Editing a nanobody against a DUF1877 domain-containing protein

The target is a DUF1877 domain-containing protein: MGNLYDYYAAADDAQALGIFEDGRVDDRFGTVGLKGVDPFALLGAIEAALTGVPEEQVEAAPRFCELLSDPHHEGHWLVSLTDTLRDALALAGSSRLEEAASAWTLTEDGAGHDAELIADFLERLADLARDAGQCGLYCGISL

The starting nanobody, numbered sequentially rather than by an antibody scheme: QVQLQESGGGLVQPGGSLRLSCAASGTSVFYSFMGWYRQAPGKERELVASILARRTINYAESVEGRFTISRDNVKNTLYLQMNSLKPEDTAMYYCRDILRQSWGQGTQVTVSS

Folding the sequences together gives this model.
């Protein structure tokens, strides 16, 4: 059993919240889904691997998984992703993403996950990042 | 497998303080959404405090200013500091890993003269 994580792009937080509250996560860029792997455990490690910036520094960024939705509404939340992650993903080639996915599955947080499935997700997320240009990336969380 | 063990409950007089602890294993209090909930006899379980998305802290109106949620990432432990306790705070208090949808067994807090 795993939570559903839906990733999408939006011009800003207001648009992202509008999409989230309307219940339609698909806009002009589509969505990328991942079940059972939350952004907090995965994406800090991925950005660190792609940029060489220490993971603790990546995860300390104000926009890293910042909660945008009403914290009192349980079961459905929206978080932001950083522009540095978007840019790192947009520039990454497939072999870099495959290496990052494999490395993550060897950590305690990634243990038990299929590296090929993680790599596939990262490729889809990187495609979204490239298509998004300067738009922000966001993750909707559904229990 | 997620395991959450609460401790620190007890009997305390009105105006007193308690600190609850929740030792976690099989999950990370740093990466997950973590919360304290309580259930008084005959009432539904309600959110008391939560840490969402690493740094967003949320409190029920009834406890804001009196309770403080925190965590120790090294010990993988969630805390609830409870000050200025009132009889209406009497309840079983539960730790929850919100993203993993897991609950602890609870620790009783009783505020009585």
């Amino acid at each position: 059993m795993g939570n559903l994580y839906d990733y999408y792009a939006a011009a800003d937080d207001a648009q992202a919240l509008g999409i989230f509250e309307d219940g339609r996560v698909d806009d002009r860029f589509g969505t990328v889904g991942l079940k059972g792997v939350d952004p907090f455990a995965l994406l800090g490690a991925i950005e660190a691997a792609l940029t060489g910036v220490p993971e603790e520094q990546v995860e300390a960024a104000p926009r890293f998984c910042e909660l945008l939705s009403d914290p009192h509404h349980e079961g459905h939340w929206l978080v932001s992703l950083t522009d540095t992650l978007r840019d790192a993903l947009a520039l990454a080639g497939s072999s870099r993403l495959e290496e990052a996915a494999s490395a993550w599955t060897l950590t305690e947080d990634g243990a038990g996950h299929d590296a090929e499935l993680i790599a596939d997700f990262l490729e889809r997320l990187a495609d979204l990042a490239r298509d998004a240009g300067q738009c922000g990336l966001y993750c909707g969380i559904s229990l | 497998q997620v395991q959450l063990q609460e401790s620190g409950g007890g009997l305390v007089q009105p105006g007193g303080s308690l600190r609850l602890s929740c030792a976690a294993s099989g999950t990370s209090v740093f990466y997950s959404f973590m919360g304290w909930y309580r259930q008084a006899p005959g009432k539904e379980r309600e959110l008391v405090a939560s840490i969402l998305a690493r740094r967003t802290i949320n409190y029920a109106e009834s406890v804001e200013g009196r309770f403080t949620i925190s965590r120790d990432n090294v010990k993988n432990t969630l805390y609830l500091q409870m000050n200025s306790l009132k009889p209406e705070d009497t309840a079983m208090y539960y730790c929850r890993d919100i993203l993993r949808q897991s609950w602890g067994q609870g620790t009783q807090v009783t505020v009585s003269s």

Every structure and outcome here was predicted by computer, and nothing was measured in a lab.

The first mutant made the edits V29→S and S32→F in the nanobody's CDR1 loop, where neither old residue had a steady contact. Predicted binding improved, and this became the baseline. S29 hydrogen-bonded to target D109, as did its neighbors T27 and S28, while F32 lay against target F40, E59 and F64. Both the polar anchoring and the added ring may have helped.

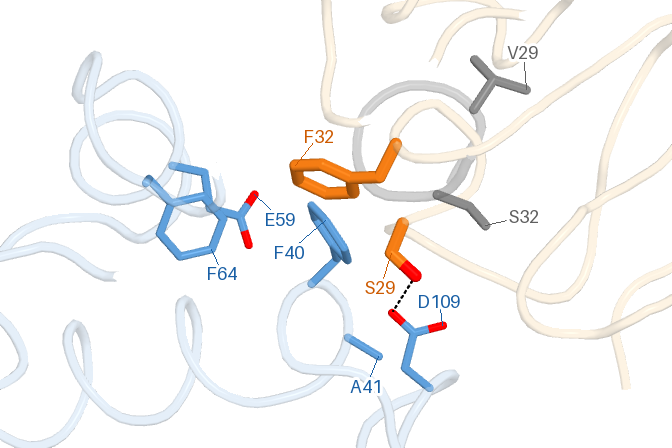
V29→S and S32→F near target F40, E59, F64 and D109, with old side chains gray, new ones orange and target residues blue. Here and below, any dashes link polar atoms that lie close in one sampled model; a bond that most other predictions lack is treated as absent in the text.

Next came A53→S and T56→N in CDR2, with I98→L in CDR3. A53 had touched target F40 and L67, T56 had touched L67 and P71, and I98 rested on W77. Predicted binding was essentially unchanged, so the baseline stayed. S53 added hydrogen bonds to target E66 and the L67 backbone, but the nanobody's F32 lost target E59 and F64, perhaps cancelling the gain.

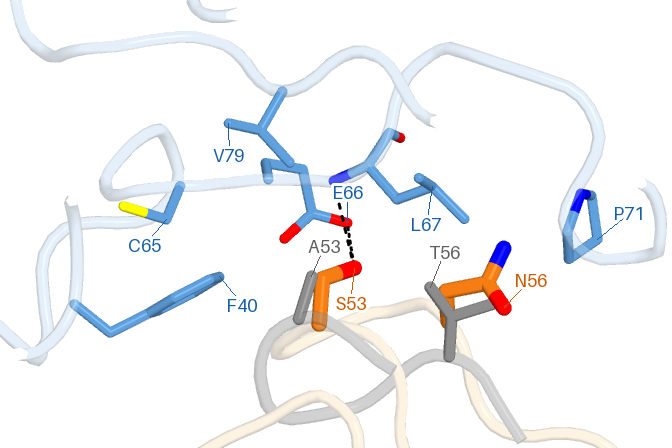
A53→S and T56→N near target E66, L67 and P71.

The third mutant combined Y31→R, R54→L and T56→N. By then Y31 only grazed target E59, R54 hydrogen-bonded to that residue's backbone, and T56 touched target L67 and P71. It was a better predicted binder and became the baseline. R31 formed a salt bridge with target E59, L54 met F64, and N56 kept L67. Pairing charge with charge and a hydrophobic side chain with a ring plausibly contributed.

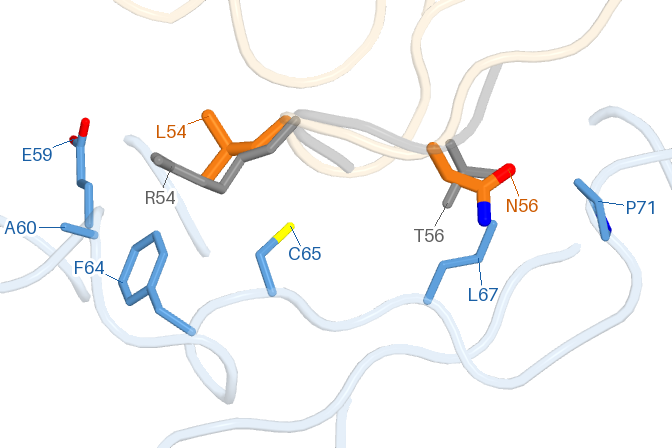
R54→L and T56→N near target E59, F64 and L67.

S29→T, F32→L and A53→P followed. S29 had been touching target A41, F32 lay against F40 and E59, and A53 against C65 and L67. Predicted affinity decreased sharply. T29 bonded to target D109, but L32 and P53 touched only F40, and neighboring CDR2 residues lost target F64. Proline's rigid backbone may have distorted that loop.

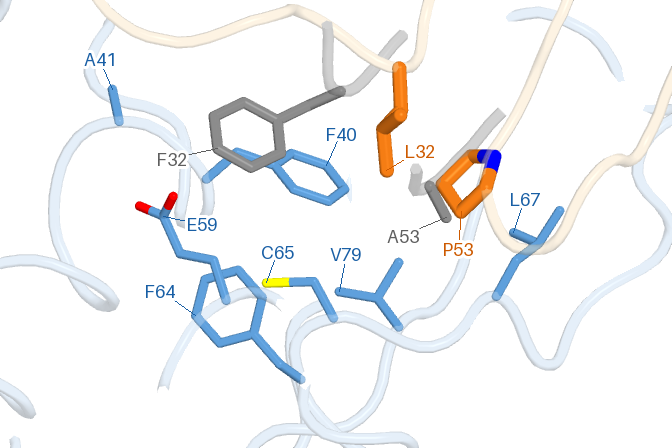
F32→L and A53→P near target F40, E59, C65 and L67.

Another mutant paired A53→S, beside target C65 and L67, with I98→L, on target W77. Predicted binding stayed about level, and neither edit was kept. S53 again bonded to target E66 and the L67 backbone, and L98 held W77, but some CDR1 contacts slipped. Extra hydrogen bonds did not guarantee a gain.

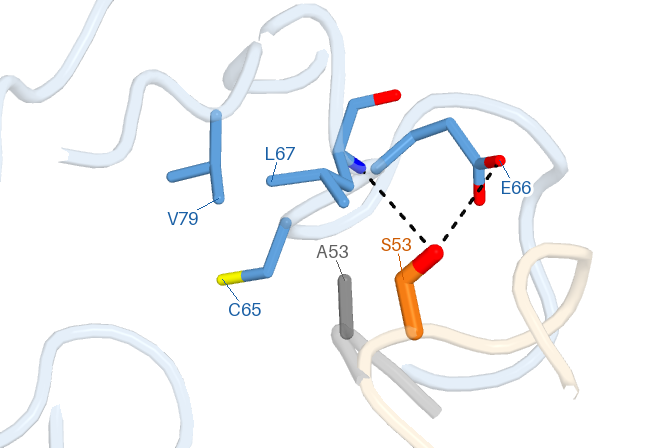
A53→S near target C65, E66 and L67.

F33→Y, I98→A and L99→Y were tried together. F33 had nestled among target F40, W77 and I141, I98 touched W77, and L99 lay against D38 and F40. The mutant was much less likely to bind, by the model. Y33 kept only target W77, A98 touched E74 instead of W77, and Y99 left F40 while bonding to the G36 backbone. The hydrophobic center of the interface probably suffered.

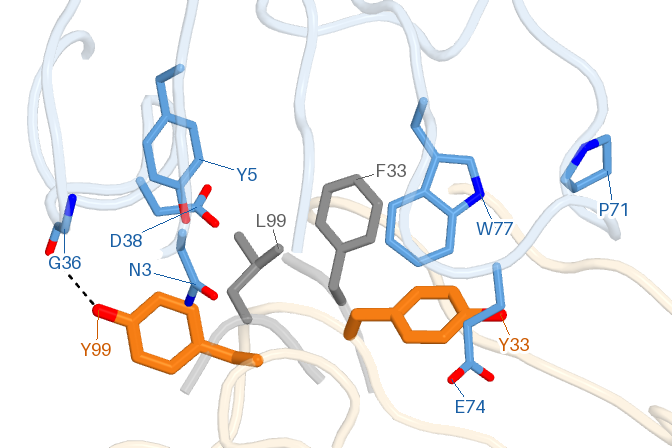
F33→Y and L99→Y near target G36, D38 and W77.

The next edits, R31→Y, I98→M and L99→E, replaced the salt bridge to target E59 and the side chains touching target W77, D38 and F40. Predicted binding was reduced. Y31 found no steady partner, although M98 retained target W77. E99 bonded to target Y5 but put its negative charge beside D38, a likely source of repulsion.

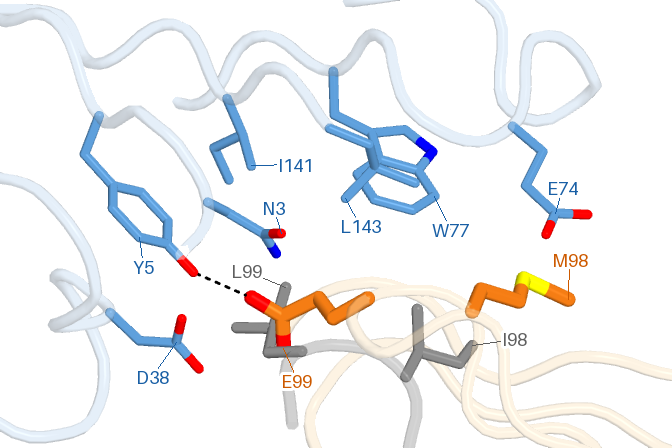
I98→M and L99→E near target Y5, D38 and W77.

Then came S28→F, N56→Y and L99→G. S28 had hydrogen-bonded to target D109, N56 touched L67, and L99 covered D38 and F40. These edits were predicted to destabilize the complex greatly. Y56 reached target E66 as well as L67, but F28 merely brushed E108, and G99 kept just its backbone bond to target N3. Losing both a polar anchor and a hydrophobic side chain could explain the drop.

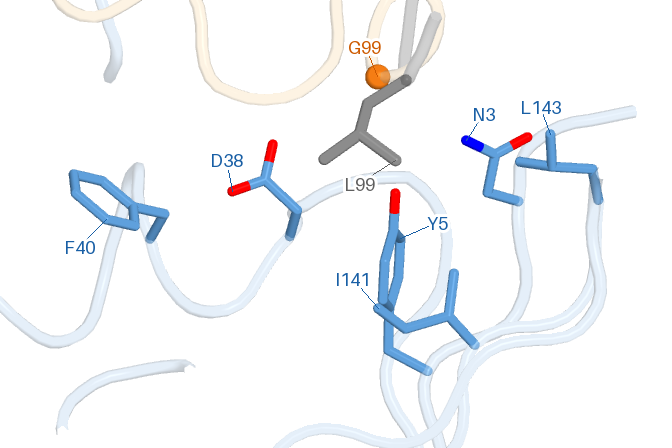
L99→G near target N3, D38 and F40.

L54→I and Y59→G altered nanobody residues that leaned on target F64 and skimmed target H72, respectively. The result was a poorer predicted binder. Neither replacement made a steady contact, and nearby CDR2 residues lost target F64, C65 and P71. Isoleucine's branching close to the backbone, or glycine's flexibility, may have unsettled the loop.

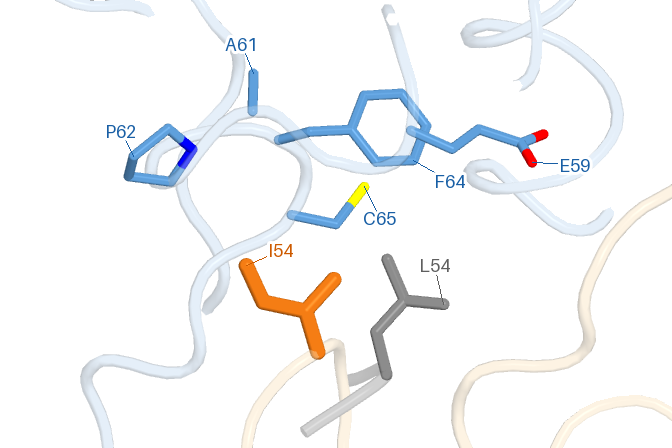
L54→I near target F64 and C65.

The following mutant carried S29→Y, R31→P and L54→F, where the old residues met target A41, E59 and F64, respectively. Predicted affinity fell steeply. Y29 bonded to target D38 and F54 touched F40 and F64, but P31 had no steady partner. The missing salt bridge and a proline in CDR1 may have outweighed the new contacts.

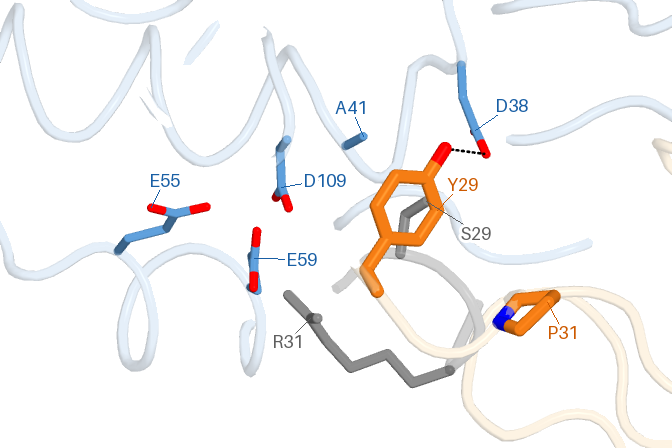
S29→Y and R31→P near target D38, A41, E59 and D109.

S28→Y, S29→R and F32→N all fell in CDR1, at residues that had engaged target D109, A41, and F40 with E59, respectively. Predicted binding weakened. Y28 hardly reached target E108, R29 made no steady contact, and N32 kept only F40. The nanobody's R31 gained a salt bridge to target D109, apparently too little to replace the small serines and the ring.

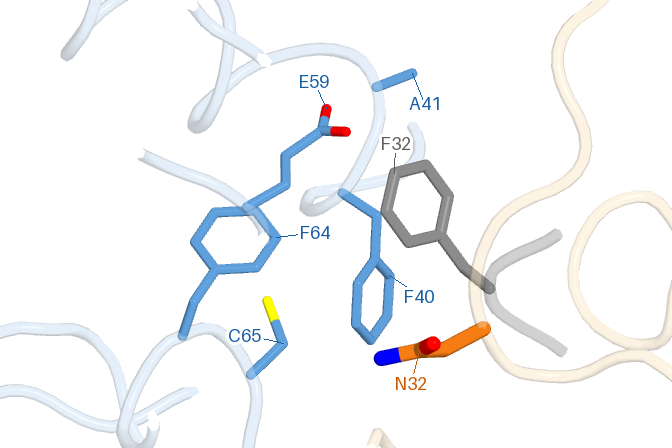
F32→N near target F40 and E59.

R31→Y, M34→I and A53→S came next. R31 had paired with target E59, M34 had no steady contact, and A53 touched target C65 and L67. Predicted affinity increased, making this the new baseline. Y31 lay against target F40 and E59, hydrogen-bonding to the F40 backbone and to E59, while S53 bonded to target E66 and the L67 backbone. I34 stayed out of contact. Both Y31 and S53 had appeared in mutants that brought no gain, so the benefit may depend on their combination or on an indirect effect of I34.

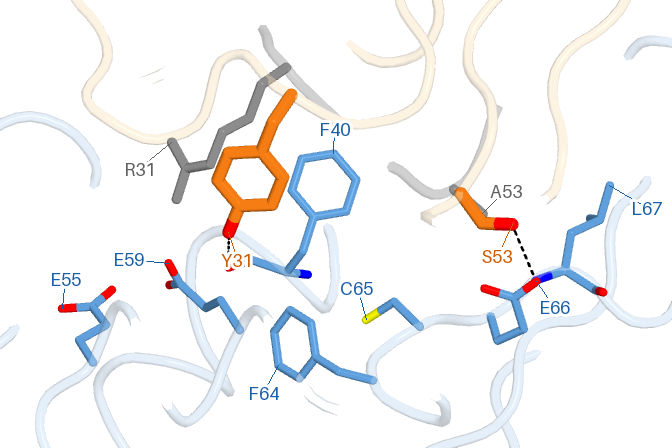
R31→Y and A53→S near target F40, E59, E66 and L67.

On that background, Y31→I, L54→Y and L99→K were tested. Y31 had held target F40 and E59, L54 made a backbone bond to E66, and L99 touched D38, F40, W77 and I141. Predicted binding was greatly reduced. Y54 added target P62, but I31 lost the tyrosine's hydrogen bonds. K99 formed a salt bridge with target D38 while giving up W77 and I141, suggesting that even a complementary charge was a poor trade for hydrophobic contact.

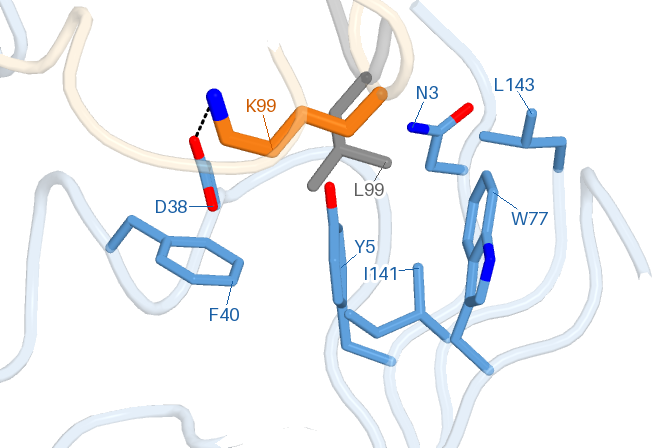
L99→K near target D38, F40, W77 and I141.

Y31→F, F32→Y and N56→M followed. Y31 had bonded to target F40 and E59, F32 sat against F40, F64 and C65, and N56 touched L67. The model rated this mutant less likely to bind. F31, lacking a hydroxyl, made no hydrogen bonds, and Y32 lost target C65, though M56 gained P71. Which ring carries the hydroxyl may matter.

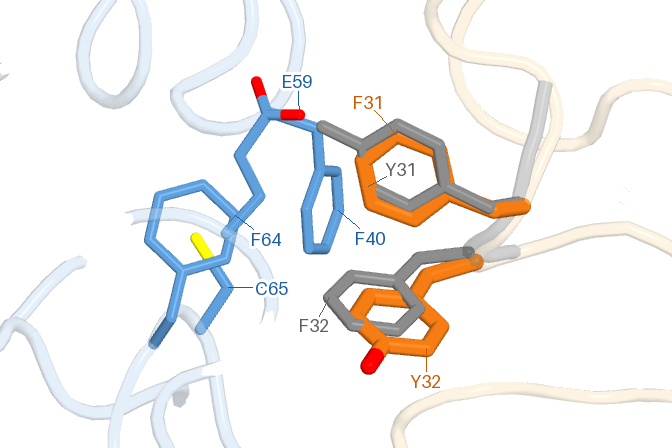
Y31→F and F32→Y near target F40, E59, F64 and C65.

In CDR2, L54→T and N56→D changed the residues that bonded to target E66 through the backbone and touched target L67. This was a far poorer predicted binder. T54 made no steady contact, and the nanobody's S53 lost its hydrogen bonds. D56 still touched target L67, but its negative charge may have been unwelcome near E66.

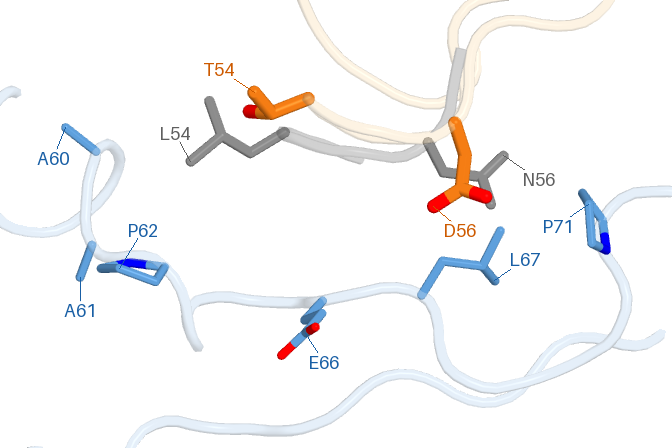
L54→T and N56→D near target E66 and L67.

Another mutant combined L52→A, S53→W and Q101→T. L52 had rested on target L67 and P71, S53 bonded to E66 and L67, and Q101 bonded to N3. Predicted affinity decreased heavily. W53 reached target D38, F40, C65, V79 and I141, but A52 and T101 scarcely made contact. The nanobody shifted and lost CDR1 bonds to target E108 and D109, probably to accommodate the bulky tryptophan.

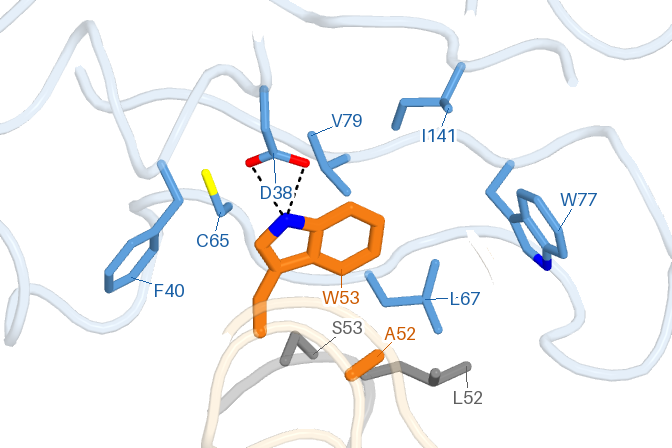
L52→A and S53→W near target F40, C65, L67 and I141.

S28→G, S53→G and R100→N replaced residues that bonded to target E108 and D109, bonded to target E66 and L67, and formed a salt bridge with target D38, respectively. The complex was predicted to be much less stable. All those interactions vanished, so polar anchors in every CDR were lost at once, a likely cause of the decline.

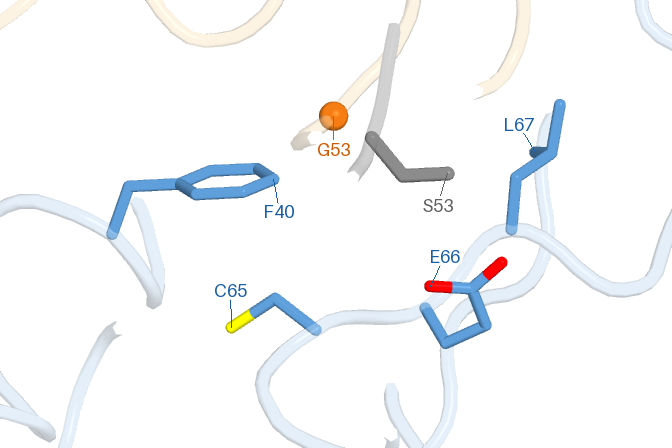
S53→G near target F40, E66 and L67.

The best design was therefore the baseline set by R31→Y, M34→I and A53→S. It was a far better predicted binder than the start, with a confidently modelled interface. It carried V29→S, S32→F, M34→I, A53→S, R54→L and T56→N, with position 31 back at its original tyrosine.

Its sequence: QVQLQESGGGLVQPGGSLRLSCAASGTSSFYFFIGWYRQAPGKERELVASILSLRNINYAESVEGRFTISRDNVKNTLYLQMNSLKPEDTAMYYCRDILRQSWGQGTQVTVSS

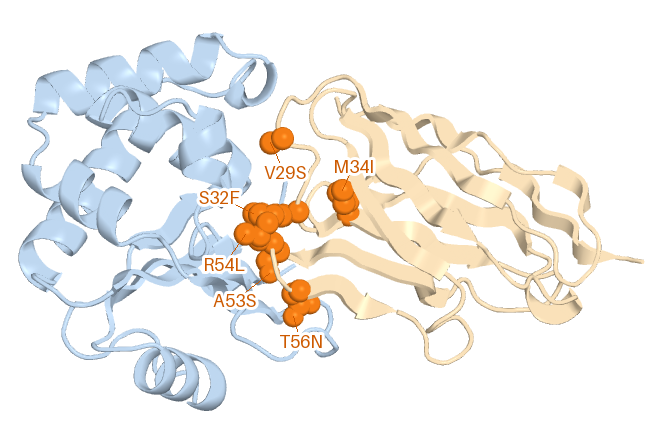
The final complex, with the target pale blue, the nanobody pale orange and side chains that differ from the start as orange spheres.

For this target, the predictions favor a hydrophobic center ringed by polar anchors, although grouped edits leave each position's share uncertain. At the center, nanobody F32, F33, I98 and L99 cover the surface formed by target F40, F64, W77 and I141, with L52 against target L67 and P71. Around them, the model prefers small hydroxyl-bearing residues at 27 to 29 for target E108 and D109, tyrosine at 31 for F40 and E59, serine at 53 and leucine at 54 along E66 and L67, and arginine at 100 for D38.

The predictions argue against negative charge near target D38 or E66, bulky side chains at nanobody positions 28, 29 and 53, proline or glycine in place of contact residues, and giving up the leucine at 99.